A minibinder and its variants on the ribosomal silencing factor RsfS

The surface that this binder covered ran across a β-sheet of the target and onto the helices beside it. A tryptophan, a tyrosine and several leucines gave it a hydrophobic middle, while charged side chains and exposed backbone lined its rim. The target was the ribosomal silencing factor RsfS from Succinivibrionaceae, and the binder was a 71-residue minibinder. All structures were computed, not measured, as was every verdict on whether binding rose, fell or held steady.

Target sequence: MNSEKKIQNTQQKLALCVKSLESSKALDIVFIDVKENSSITDFMVICTGTSNRHVCAIADRLSDHLSQYGVKGVSISGQQEGLWVLADAGDVIVHILQQEARDRYQLESLYRVVRAEA

Starting binder sequence: QSLEERQRMAAEVLRAMREFIEKNPRLSPVKKRIFRELLRRLRQVAREVGDEIFDEAGVDELFERLDEMPQ

In silico complex, binder last:
């Protein structure tokens, strides 16, 4: 019932993203508020997939889930290899990485510790 | 992870970043800053895997596209 409502703000979109990632068994899901000084909120979500197929499946399911709530035009990049997929849903960007890429590039450190301490 | 695997990973990540920029002709100032920091990390890691297959020109092109991108 509530899952059929169209979303109206960034917080609802973030919640839909996290729910989809959890349902798809994405690992180590974290989110970071990357908007510091604006009335427009932007979030970045980072999670891990266990294989290239799992990463791509997470991305596909995320796109489908957001579409069901009226979020259209999600831009997905990197699915050909499935090592690091970026899903841009506007004010929320989701990074889906295999563990080895997540470890090597240490994406969380680019956005500082405050987001990672959750 | 072998040297070959690290080199392949760097190439795959660069391709994913290029695709992202091509699919997103406008980025907010915050997203531009985040992506610029990401490209710096990619350049750093690519240099660590070796100069002979380091695609520095490819990374430089992405920096240029990002700098020229409208908001």

In the starting model, the binder's first helix laid Met9, Val13, Met17 and Phe20 along the hydrophobic middle. Its second helix brought Leu38, Arg41, Leu42 and Val45 to the region around target Tyr105 and Leu110, and paired Lys31 with target Asp88. Each mutant was compared with the baseline, meaning the best design up to that point, beginning with this one.

The first mutant, Q1W, gave a predicted loss of binding. At the binder's N-terminus, glutamine had only grazed target Glu100 and Arg104, whereas tryptophan rested against Glu100. Elsewhere, however, binder Met17 left target Leu86, binder Arg41 left target Leu110, and binder Asn24 lost its hydrogen bond to target Ser75. Those changes may have outweighed the new contact.

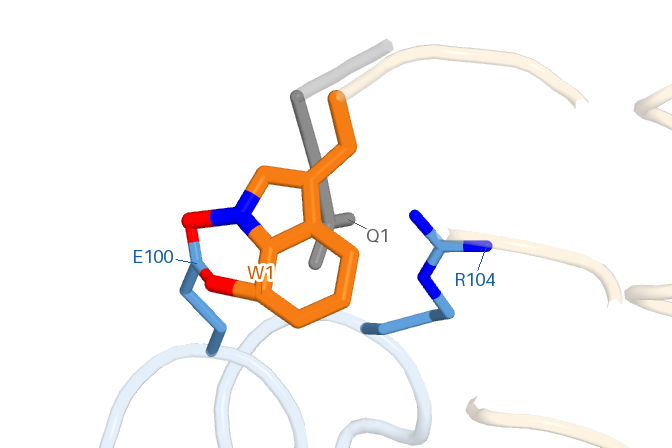
Q1W is shown with the old side chain in gray, the new one in orange, and target Glu100 and Arg104 in blue. Throughout, dashed lines are the polar contacts of just the one model drawn; the description keeps to bonds found in a majority of the models.

R41W, in the second helix, brought a large predicted loss. The arginine had lain against target Tyr105 and Leu110 while hydrogen bonding to Ser109 and the backbone of Tyr105. With tryptophan, the binder could not be placed reliably, so there were no new contacts to inspect. A rigid ring presumably could not reproduce arginine's combination of a flexible stalk and a polar tip.

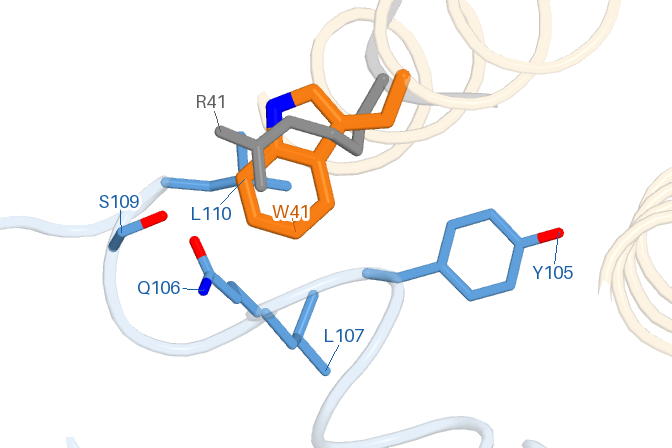
R41W is laid onto the earlier pose, beside target Tyr105, Ser109 and Leu110.

With V30L, also in the second helix, predicted binding was essentially unchanged. Valine had scarcely reached target Val34 and Asp42, and the longer leucine settled against both. Other contacts came and went: binder Arg41 gained a hydrogen bond to the backbone of target Gln106, for example, while binder Phe20 lost its backbone bond to target Ser77. The exchanges apparently cancelled, and the starting design remained the baseline.

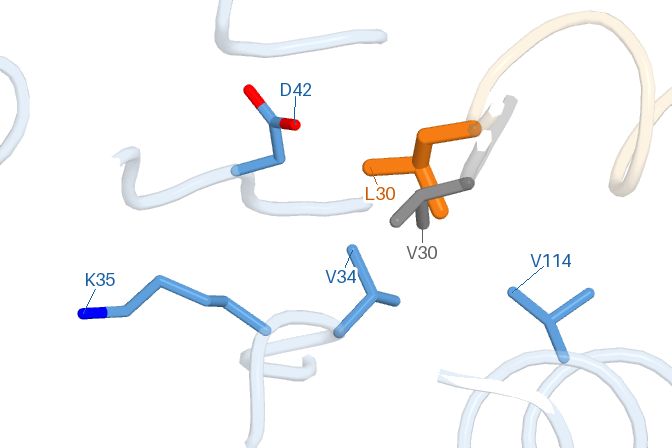
V30L appears with target Val34, Lys35 and Asp42.

F35T produced a large predicted loss. Phe35, in the binder's second helix, had only brushed target Leu86, and threonine made no consistent contact. Yet the binder shifted, and its Met9 lost touch with target Ala101, Arg104 and Tyr105. So faint a direct contact hardly explained the result. The ring may instead have supported the binder's own helical packing.

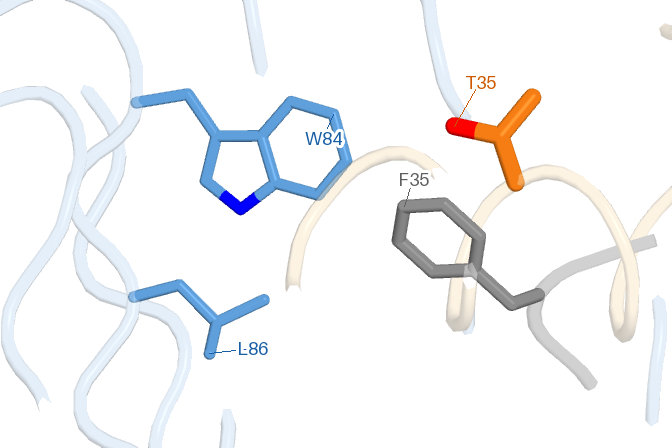
F35T is drawn near target Trp84 and Leu86.

For R15Y, in the first helix, the prediction was a loss. Arginine had formed a salt bridge with target Glu81, and tyrosine traded it for a hydrogen bond to neighboring Gln80. A positive charge seemed to suit this target loop better than a neutral hydroxyl.

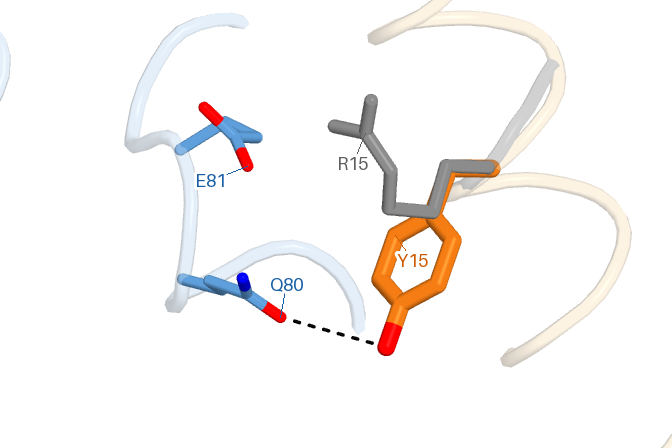
R15Y is shown beside target Gln80 and Glu81.

M17F gave a predicted gain and became the baseline. In the first helix, methionine had touched target Trp84 and Leu86. Phenylalanine kept the contact with Trp84, although binder Asn24 lost its hydrogen bond to target Ser75. The contacts alone did not explain the gain, but a stiff aromatic ring may have fitted the tryptophan more snugly than a flexible chain.

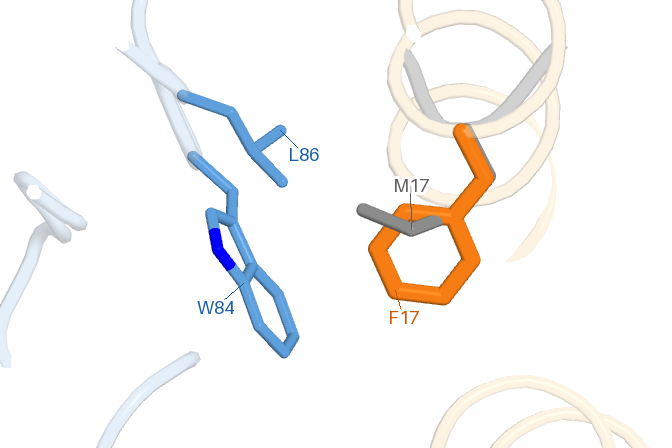
M17F appears with target Trp84 and Leu86.

On that Phe17 background, V13I led to a predicted loss. Valine, one turn earlier in the same helix, had sat against target Trp84 and Tyr105. Isoleucine kept both and also reached Leu83. Touching more of the target did not help, perhaps because the extra carbon crowded a space that was already filled.

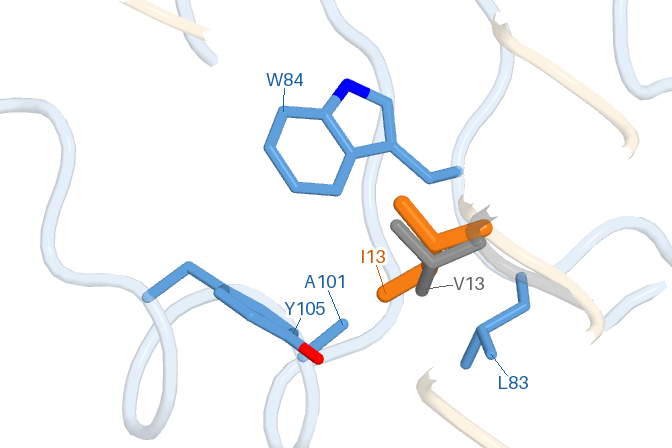
V13I is drawn among target Leu83, Trp84 and Tyr105.

The mutant M9R/F17L/V30A showed a large predicted loss. The binder adopted a different pose, with Arg9 against target Gln106, whereas Met9 had nestled among target Leu83, Glu100, Ala101, Arg104 and Tyr105. Leu17 still met target Trp84, but position 30 left target Val34 and only skimmed the sheet. Putting a charge into methionine's niche was a plausible cause, though the substitutions could not be separated.

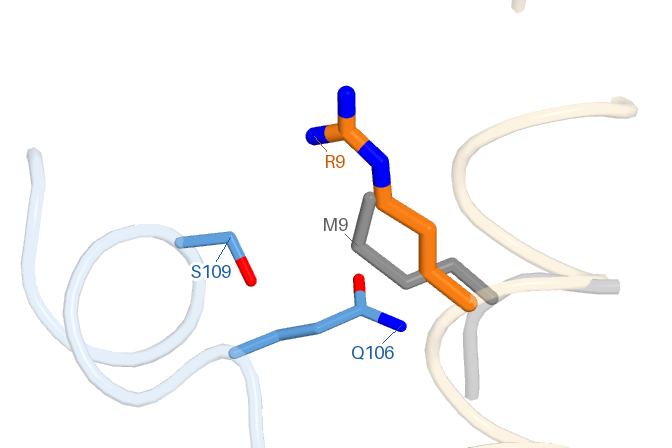
M9R is shown near target Gln106 and Ser109, with the old binder laid onto the new pose.

F17W resulted in a large predicted loss. Where phenylalanine had met target Trp84, tryptophan lay against Tyr105 and Leu110. The binder had moved, breaking contacts between its Met9 and target Ala101, its Phe20 and target Asp88, and its Val30 and target Val34. The fused rings were probably too bulky for the original seat.

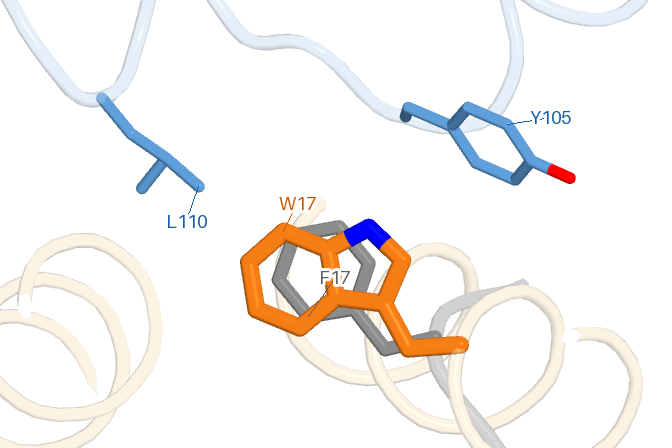
F17W appears beside target Tyr105 and Leu110, with the old binder laid onto the new pose.

E12I yielded a predicted gain. In the baseline, this first-helix glutamate had leaned on target Glu81, one acid against another. Isoleucine kept that contact and added target Leu83. Removing a like charge while offering the leucine a hydrophobic partner probably helped. Farther away, binder Phe20 gained packing against target Ser77, and binder Ile34 left target Met44. Ile12 joined Phe17 in the baseline.

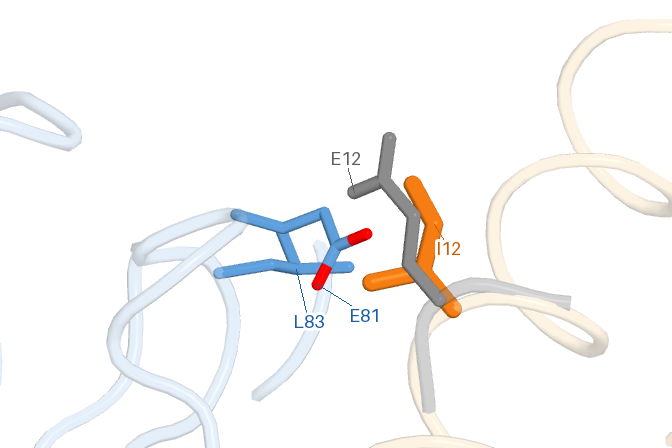
E12I is drawn with target Glu81 and Leu83.

M9Y/R33K/R41M came out as a large predicted loss, with the binder lying differently. Tyr9 met target Ser109, outside methionine's niche. Lys33 touched target Ile40 and paired with Asp88, whereas Arg33 had had little contact. Met41 lay against target Asn37, Ser38 and Tyr111, without arginine's hydrogen bonds around Tyr105. Replacing well-engaged residues on both helices may have unseated the binder, but no single substitution could be blamed.

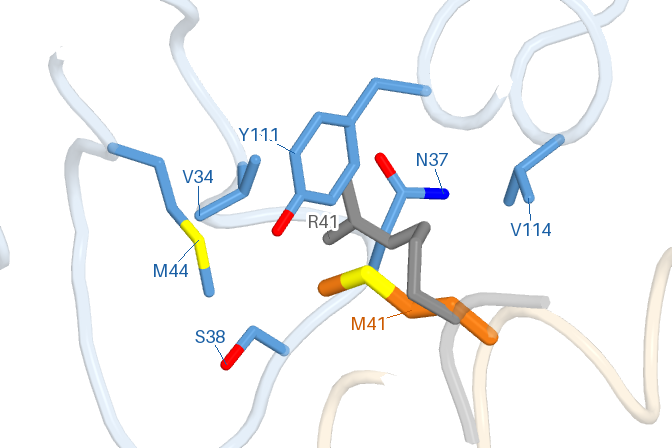
R41M is shown near target Asn37, Ser38 and Tyr111, with the old binder laid onto the new pose.

For R6I/M9R/R41T, a large loss was predicted, and no dependable arrangement of the complex emerged. Binder Arg6 had rested on target Arg104, Met9 had filled the adjacent niche, and Arg41 had bonded to the backbone of target Tyr105 and Gln106. The result fitted the idea that Met9 and Arg41 served as anchors, without isolating either.

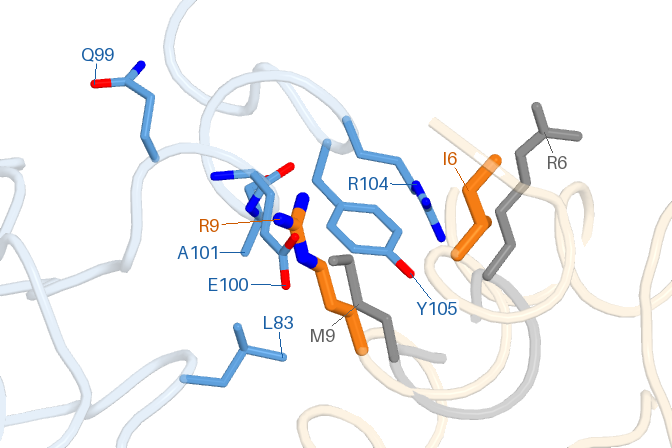
M9R and R6I are laid onto the earlier pose, near target Leu83, Arg104 and Tyr105.

F17V/K31Y/I34V carried a large predicted loss and changed the pose. Val17 had no lasting contact, where phenylalanine had covered target Trp84 and Leu86. Lys31 had paired with target Asp88 and bonded to the backbone of Gly90, but Tyr31 lay by target Ser77, Gly78 and Leu86 and bonded to the backbone of Trp84. Binder position 34 moved from target Val34 to Leu86 and Ile93. The missing ring and the missing charge could both have contributed.

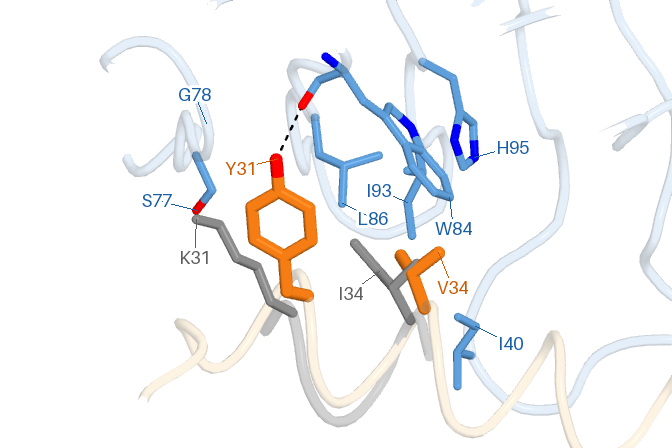
K31Y and I34V appear near target Trp84, Leu86 and Ile93, with the old binder laid onto the new pose.

The charge reversal K23E meant a predicted loss. At the end of the first helix, lysine had donated a hydrogen bond to the backbone of target Ile76. Glutamate could not do so and made only glancing contact with that strand. The binder also shifted, and its Lys31 lost packing against target Gly90, suggesting that Lys23 had helped hold this end in place.

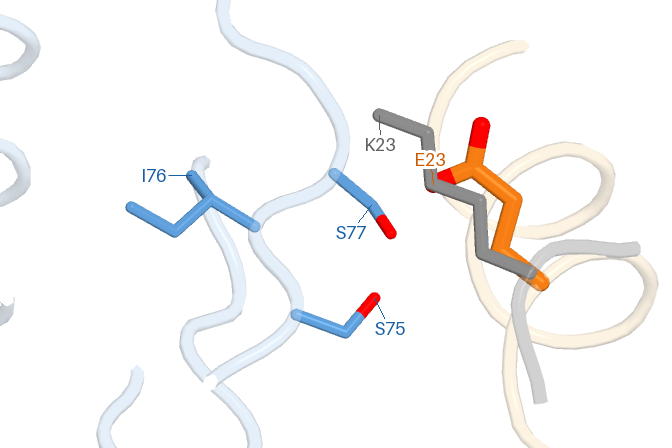
K23E is drawn beside target Ser75, Ile76 and Ser77.

F20Y/I34V/V49D delivered a predicted gain, and all three substitutions entered the baseline. Tyr20 kept the ring against target Leu86 and Asp88 and added a hydrogen bond to Asp88, while giving up Ser77. Shortening binder residue 34 loosened its contact with target Val34. Farther along the second helix, Asp49 formed a salt bridge with target Arg104, where valine had had no regular partner. The new polar contacts were plausible sources of the gain, but neither was tested alone.

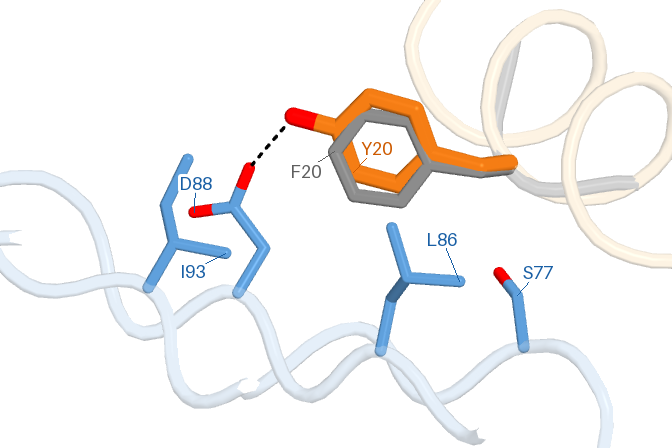
F20Y is shown with target Ser77, Leu86 and Asp88.

R6E left predicted binding about where it was. Arg6, early in the first helix, had rested against target Arg104 despite their like charges. Glutamate kept the packing and added a salt bridge, to no evident benefit, perhaps because binder Asp49 already paired with that arginine. The baseline kept Arg6.

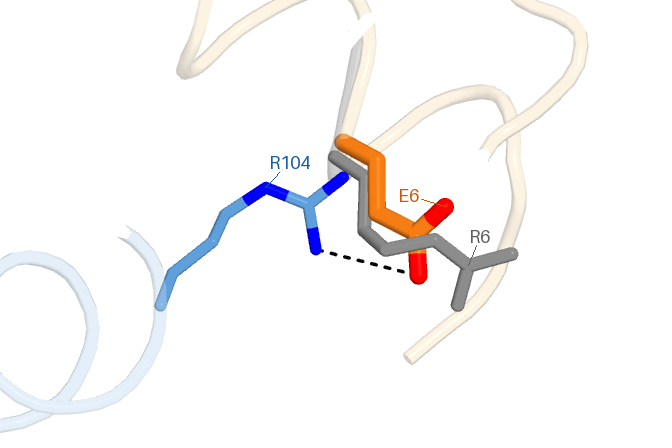
R6E appears beside target Arg104.

R6M made no appreciable difference to the prediction and was not carried forward. Methionine lay against target Arg104 without the like charge, and binder Arg33 gained a salt bridge to target Glu36. With positive, negative and neutral side chains faring alike, charge at position 6 seemed to matter little.

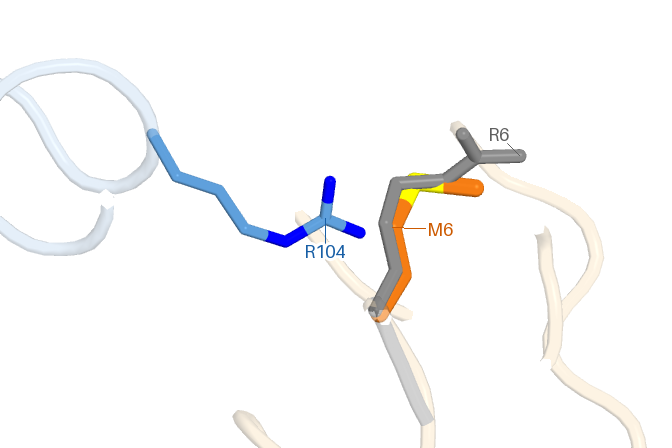
R6M is drawn with target Arg104.

The best design overall was therefore E12I/M17F/F20Y/I34V/V49D, which showed a large predicted gain over the start and a confidently modelled interface.

Final binder sequence: QSLEERQRMAAIVLRAFREYIEKNPRLSPVKKRVFRELLRRLRQVAREDGDEIFDEAGVDELFERLDEMPQ

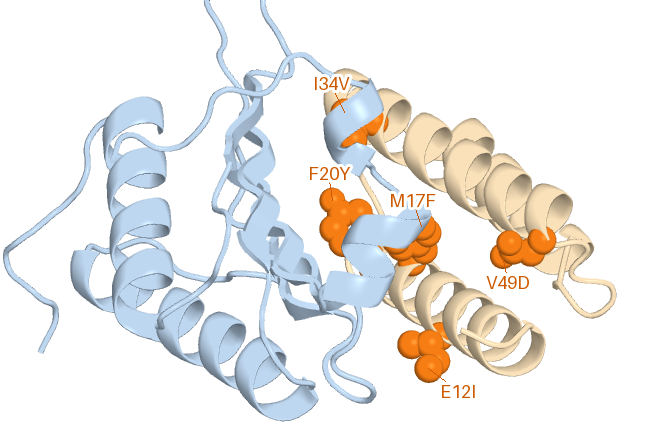
The whole final complex is shown with the target in pale blue, the binder in pale orange, and the side chains that differ from the start as orange spheres.

Taken together, the predictions favored a closely fitted hydrophobic stripe on the binder's first helix: Met9 in the niche between target Leu83 and Tyr105, Ile12 on target Leu83, and Val13 and Phe17 against target Trp84. Size mattered, since isoleucine at 13 and especially tryptophan at 17 were disfavored. On the second helix, they favored keeping Arg41 bonded to the backbone around target Tyr105, and keeping Phe35 despite its modest direct contact.

Around the rim, they favored complementary polar groups: binder Arg15 for target Glu81, and binder Lys23 for the backbone of target Ile76. Binder Tyr20 and Lys31 at target Asp88, and binder Asp49 at target Arg104, were supported only by combined substitutions. Binder positions 6 and 30 tolerated the single changes tried. The changes to avoid, by these predictions, were overfilling the hydrophobic middle, removing the positive charges at 15 and 23, and replacing Phe35, Arg41 or probably Met9 with side chains of a different character.